Designing a minibinder against an AlpA family transcriptional regulator

The target, from Candidatus Contendobacter odensis, has this sequence: MTDRFIRLRELPSITGISARSVAYLRDRGDFPEPRRLTAKSVGFLESEIMMWMQNRPIAQPDGRSCIRATGETWRGQEAEVAT

The starting binder, 94 residues long, has this one: SAARRAFLRRLARRNPAHARLVERAHARMARELRRGSPPEAVLRRLREAIARVPPGQRREFADDLYDVIVQSDDFDDDYIIDALGDEFVRIVRQ

Predicted structure:
């Protein structure tokens, strides 16, 4: 599989999530970092996007509750387990 | 662009006042960019636009405005991803 850069406008068709959702995920550190392509543009490595999709948690029977079961916020990696 | 105009027409059918606010905010921010204004000036226009929206409607307004901006040729990817994306997330978290 050859790698390529994916532009922000392409992400919805590739990942099924909106550019807006990407902004929320990036703010939490839960999305691949883009690479600089030119002085004014960035792109995402396709391989990193595919890895991110592959690593999404499997949805539970009540898919909305699985996020709440793992924690109170989308703090990405659970670097510390308190309980 | 044609995608941007189609999106705005869809908004206008449901809520003309909302669509006008979104379109006006986008136009003012795009004008700042075309003038070579610093990012702070673009963000100021965003904050001014949000302030005109009732608090209960700000999430929907911000989401629709971001969608228009992403489809606009006036904003490069660095502006969308780094500067404006972060600000839109902050506004929604309020």
């Amino acid at each position: 599989m050859t790698d390529r850069f994916i532009r922000l406008r392409e992400l919805p068709s590739i990942t099924g999530i909106s550019a807006r959702s990407v902004a929320y995920l990036r703010d939490r550190g839960d999305f691949p970092e883009p690479r600089r392509l030119t002085a004014k543009s960035v792109g995402f490595l396709e391989s990193e996007i595919m890895m991110w999709m592959q690593n999404r948690p499997i949805a539970q029977p009540d898919g909305r509750s699985c996020i709440r079961a793992t924690g109170e916020t989308w703090r990405g990696q659970e670097a510390e387990v308190a309980t | 662009s044609a995608a941007r105009r189609a999106f705005l027409r869809r908004l206008a059918r449901r809520n003309p006042a909302h669509a006008r606010l979104v379109e006006r905010a986008h136009a003012r921010m795009a004008r700042e960019l075309r003038r070579g204004s610093p990012p702070e000036a673009v963000l100021r226009r965003l904050r001014e636009a949000i302030a005109r929206v009732p608090p209960g409607q700000r999430r929907e307004f911000a989401d629709d405005l971001y969608d228009v901006i992403v489809q606009s040729d006036d904003f490069d990817d660095d502006y969308i991803i780094d500067a404006l994306g972060d600000e839109f997330v902050r506004i929604v978290r309020q």

The site on this regulator spans helices, strands and loops. It is rich in positive charge, from Arg7, Arg9, Arg20, Arg26, Arg36 and Lys40, and offers nonpolar surface at Leu8, Ala19, Ala23, Tyr24 and Val42. All structures and binding effects described here are computed predictions, not laboratory measurements.

Each mutant makes one substitution in the running best and is compared with it. At first the running best is the starting binder, which has no reliable placement on the target.

Problem. What does arginine in place of Gln71, in the binder's fourth helix, do to binding?

Solution. The mutant is predicted to bind more weakly and is dropped. Neither version docks convincingly, so contacts cannot explain this, though added positive charge may suit such a basic site poorly.

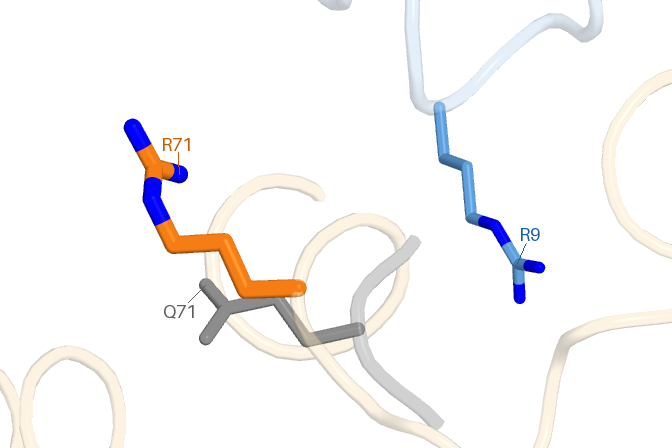
Arginine (orange) in place of Gln71 (gray), with the target's Arg9 (blue). In every panel, a dashed line is a polar contact in that particular model; the text goes by what most predictions agree on, which may be fewer bonds.

Problem. What about leucine in place of Tyr66, in the same helix?

Solution. Predicted binding is about the same, and tyrosine stays. With both versions still lacking a settled position, the comparison says little about this side chain's role in a formed interface.

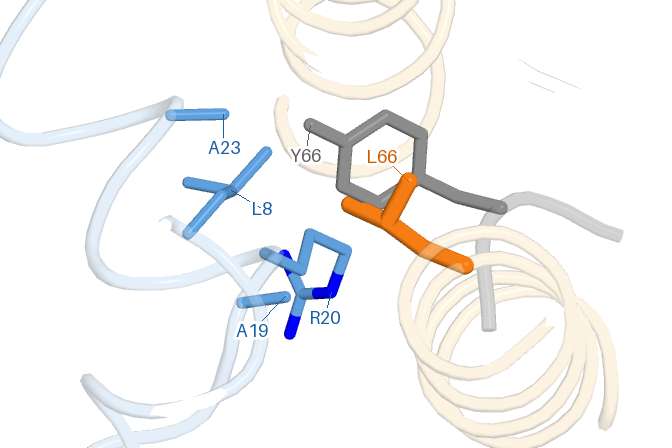
Leucine in place of Tyr66, with target residues Leu8, Ala19, Arg20 and Ala23.

Problem. One turn along, does isoleucine in place of Val70 matter?

Solution. The mutant is expected to bind about as tightly as before, so valine remains. Isoleucine adds only a little nonpolar bulk, and the docking stays uncertain.

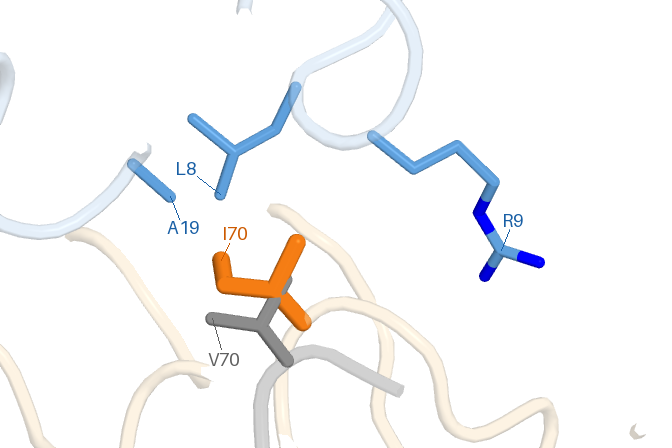
Isoleucine in place of Val70, with target residues Leu8, Arg9 and Ala19.

Problem. How does lysine in place of Phe75, in the following loop, fare?

Solution. It is predicted to bind more weakly and is set aside. There are no dependable contacts to consult, but like arginine at position 71, lysine adds a charge that the site might repel.

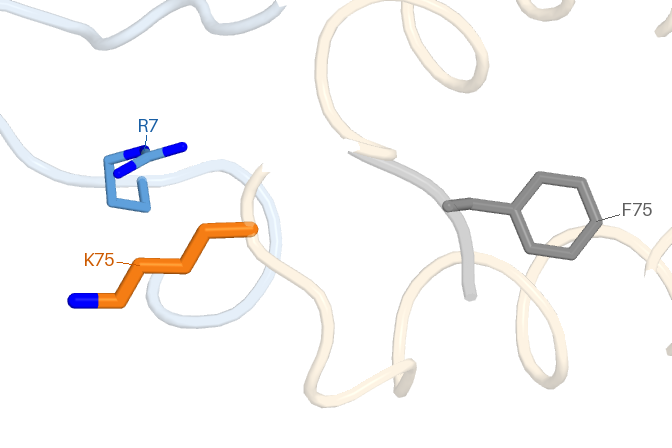
Lysine in place of Phe75, with the target's Arg7 and the old binder laid onto the new pose.

Problem. What follows from tyrosine in place of Leu33, in the binder's second helix?

Solution. This mutant is predicted to bind more tightly and becomes the running best. The binder now takes a definite position, yet Tyr33 makes no lasting contact with the target. The effect is presumably indirect, perhaps through how the binder's helices fit together.

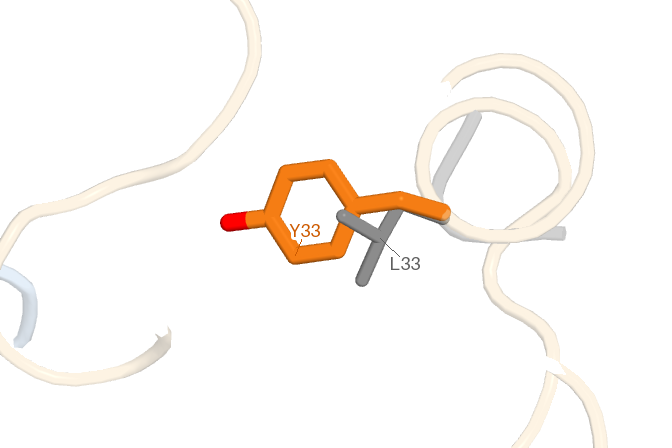
Tyrosine in place of Leu33, with no target residue near enough to draw.

Problem. And tyrosine in place of Val89, in the fifth helix?

Solution. Here the prediction is weaker binding, so valine is kept. Val89 rests against the target's Ala23 and Asp27, whereas with tyrosine the docking becomes uncertain again. The large ring probably does not fit so close to the target helix.

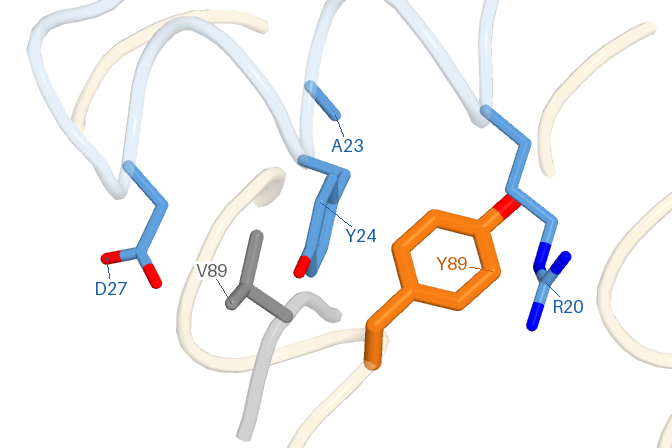
Tyrosine in place of Val89, with target residues Arg20, Ala23, Tyr24 and Asp27.

Problem. Back in the fourth helix, what comes of glutamate in place of Asp63?

Solution. The mutant is predicted to bind far more tightly and takes over as the running best. Aspartate already lies against the target's Arg20, forms a salt bridge with it and hydrogen-bonds to Tyr24. Glutamate, one methylene longer, keeps all this and also presses against Tyr24.

Elsewhere, the binder's Asp64 gains a salt bridge to Arg20, its Asp67 a hydrogen bond to that arginine's backbone, and its Phe88 contact with target Ala23, while its Asp76 leaves target Lys40. The extra reach seems to let the whole helix seat better.

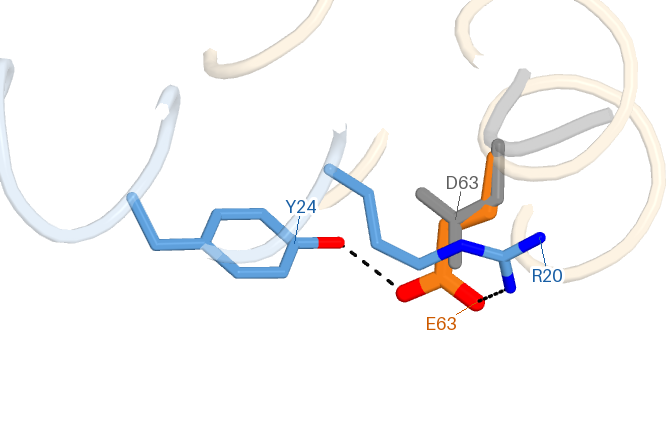
Glutamate in place of Asp63, with target residues Arg20 and Tyr24.

Problem. What happens with phenylalanine in place of the binder's Tyr66?

Solution. It is predicted to bind far more weakly and is discarded. Both rings lie against the target's Ala19, Arg20 and Ala23, so local contacts do not explain the difference. Farther off, binder Val89 gains contact with target Tyr24, but binder Asp64 and Asp82 lose their salt bridges to Arg20 and Arg36 respectively, and binder Ile81 parts from target Leu8. The hydroxyl may help hold the wider arrangement in place.

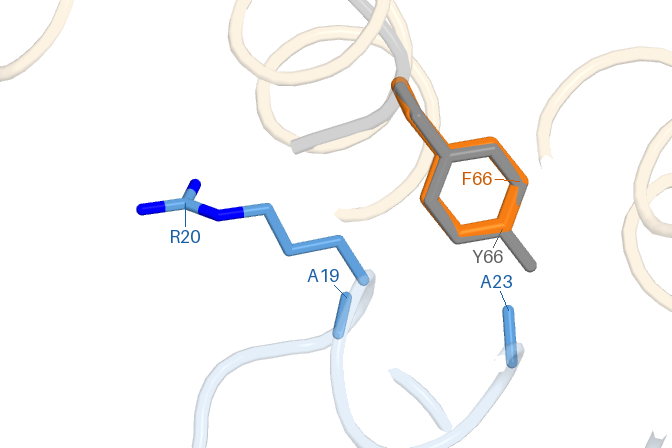
Phenylalanine in place of Tyr66, with target residues Ala19, Arg20 and Ala23.

Problem. How does the binder respond to isoleucine in place of Glu63?

Solution. Much weaker binding is predicted, and glutamate stays. Isoleucine still touches the target's Arg20, but it cannot form the salt bridge and loses Tyr24 altogether. Also gone are the Asp64 salt bridge and the Asp67 hydrogen bond from the binder to Arg20, along with Ile81's contact with target Leu8. Nonpolar bulk apparently cannot replace the carboxylate.

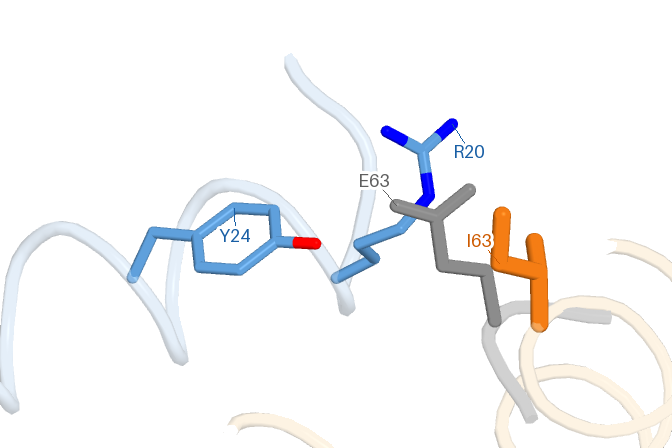
Isoleucine in place of Glu63, with target residues Arg20 and Tyr24.

Problem. What would you expect from serine in place of the binder's Tyr66?

Solution. This mutant is predicted to bind far more weakly and is not kept. Where tyrosine covers the target's Ala19, Arg20 and Ala23, serine leaves the binder with no dependable placement. A hydroxyl without the ring seems no more sufficient than the ring without a hydroxyl. Leucine was probably harmless earlier because there was no settled interface to lose.

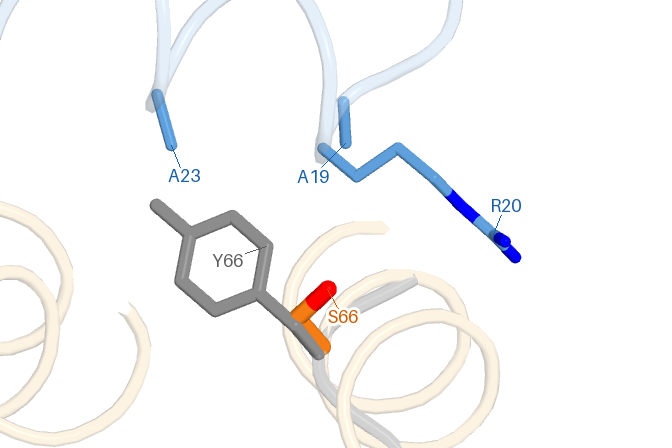
Serine in place of Tyr66, laid onto the earlier design's pose, with target residues Ala19, Arg20 and Ala23.

Problem. In the loop before the binder's fifth helix, what does asparagine in place of Asp77 do?

Solution. The result is predicted to bind far more tightly, making it the running best. Aspartate forms a salt bridge with the target's Arg7, touches Leu8 and hydrogen-bonds to the Leu8 backbone. Neutral asparagine gives these up and lies against target Lys40.

The binder's Asp78 now takes over the Arg7 salt bridge and contact with Leu8, and its Asp76 pairs with Lys40. There are costs, as binder Tyr66 loses Arg20 and Ala23, and binder Val70 loses Leu8. Removing the middle charge from three consecutive aspartates plausibly lets the outer ones find better partners.

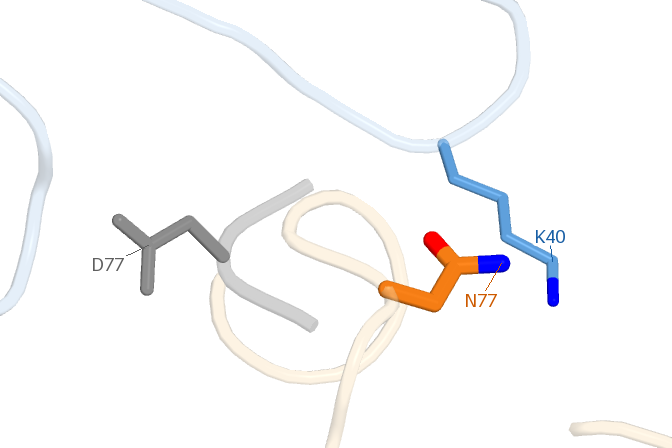
Asparagine in place of Asp77, with the target's Lys40 and the old binder laid onto the new pose.

Problem. What is the effect of glutamate in place of Asp67, in the fourth helix?

Solution. Predicted binding hardly changes, and aspartate is retained. Either acid forms a salt bridge with the target's Arg20 and a hydrogen bond to its backbone. Glutamate shifts its packing from Arg20 to Ser18 and Ala19 and bonds to the Ala19 backbone too, while binder Asp73 pairs with target Arg9. These additions bring no evident net gain.

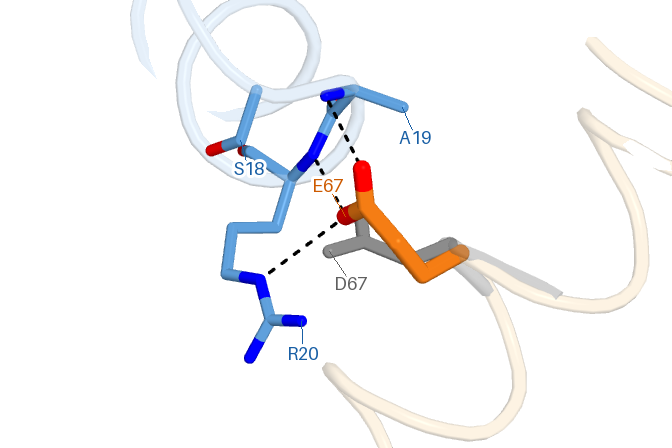
Glutamate in place of Asp67, with target residues Ser18, Ala19 and Arg20.

Problem. Where does alanine in place of Asp82, in the fifth helix, lead?

Solution. The mutant is expected to bind about equally well, and the running best stands. Alanine loses the salt bridge to the target's Arg26 and only grazes that residue and Leu8. The binder's Asp86 pairs with Arg26 instead, which probably compensates.

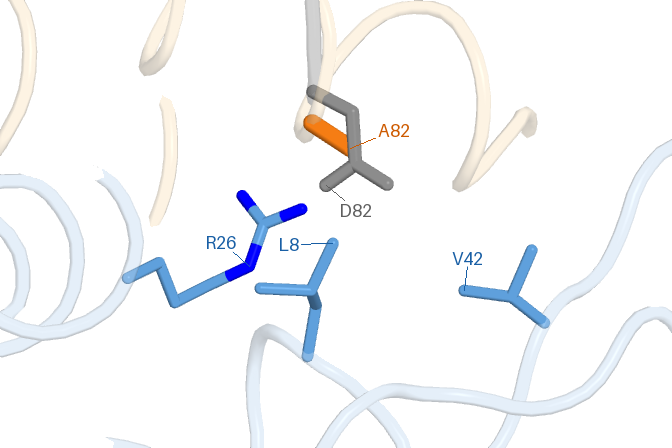
Alanine in place of Asp82, with target residues Leu8, Arg26 and Val42.

Problem. How about aspartate in place of Asn15, in an early loop of the binder?

Solution. Computed binding is essentially unchanged, so asparagine stays. Neither residue touches the target consistently, which suggests that negative charge does little without a partner in reach.

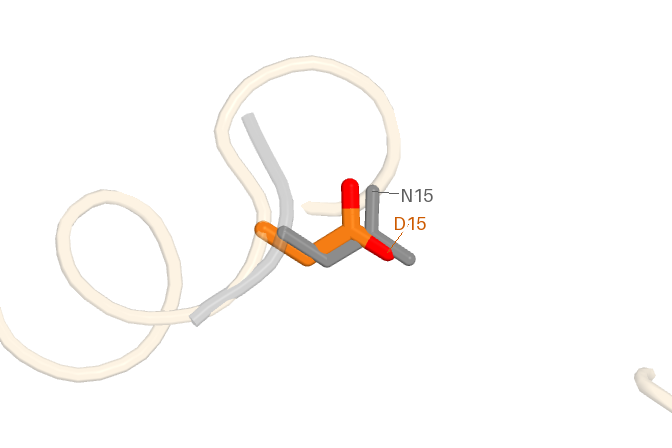
Aspartate in place of Asn15, with no target residue near enough to draw.

Problem. With Asn77 now in the binder, what does aspartate in place of Glu63 do?

Solution. The reversal is predicted to bind far more weakly and is rejected. Aspartate keeps its salt bridge to the target's Arg20 but no longer engages Tyr24. Binder Asp64 loses its salt bridge to Arg20, and binder Asp67 its packing and backbone hydrogen bond there. Since the charge is identical, length is the likely cause.

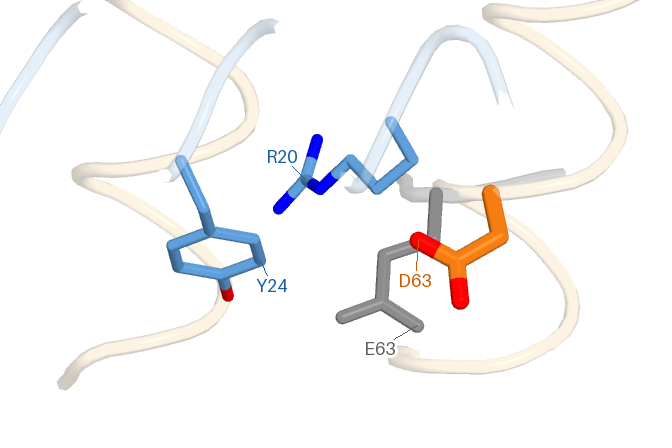
Aspartate in place of Glu63, with target residues Arg20 and Tyr24.

Problem. In this same background, how does phenylalanine in place of Tyr66 fare?

Solution. Again it is predicted to bind far more weakly, and tyrosine is kept. Tyr66 now touches only the target's Ala19, yet without its hydroxyl the binder cannot be placed reliably. No hydrogen bond to the target accounts for this, so a structural role remains an inference.

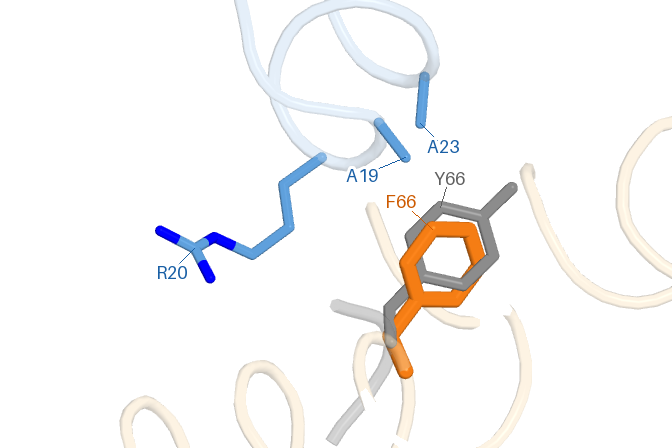
Phenylalanine in place of Tyr66 in the Asn77 binder, with target residues Ala19, Arg20 and Ala23.

The best design overall carries Tyr33, Glu63 and Asn77. It has a confidently modelled interface and is predicted to bind far more tightly than the start.

Its sequence is: SAARRAFLRRLARRNPAHARLVERAHARMAREYRRGSPPEAVLRRLREAIARVPPGQRREFAEDLYDVIVQSDDFDNDYIIDALGDEFVRIVRQ

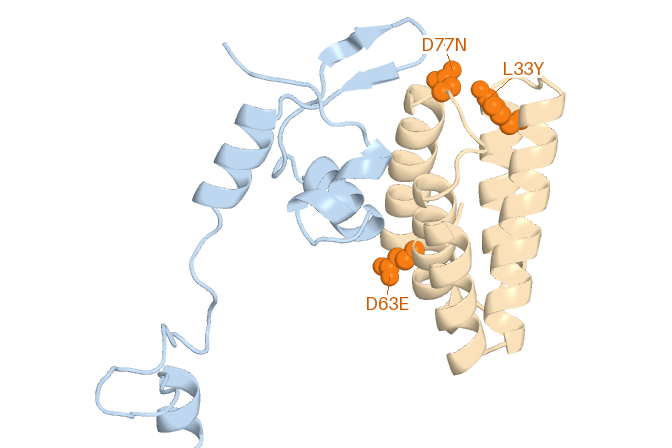
The final complex, with the target pale blue, the binder pale orange and the side chains that differ from the start as orange spheres.

What, then, does this target want? The predictions favor well-placed acids around its Arg20. Binder position 63 needs glutamate, long enough to engage both Arg20 and Tyr24, with support from Asp64 and from either acid at 67. They also favor neutral asparagine at 77, between Asp76 and Asp78, which pair with the target's Lys40 and Arg7. Tyrosine is preferred at 66, against target Ala19, and at 33, away from the interface.

The binder's fifth helix supplies much of the modelled packing, though most of it is untested by substitution. Its Tyr79 lies along the target's Arg36 and Ala39 to Val42, its Ile81 meets Leu8, and its Phe88, Val89 and Val92 cover the patch around Ala23 and Tyr24. Its Arg93 pairs with target Asp27, and an acid at 82 or 86 can serve target Arg26.

The predictions argue against a shorter or nonpolar side chain at 63, loss of the ring or hydroxyl at 66, aspartate at 77 and a bulky ring at 89. On the less certain evidence of an undocked binder, they also disfavor positive charge at 71 and 75.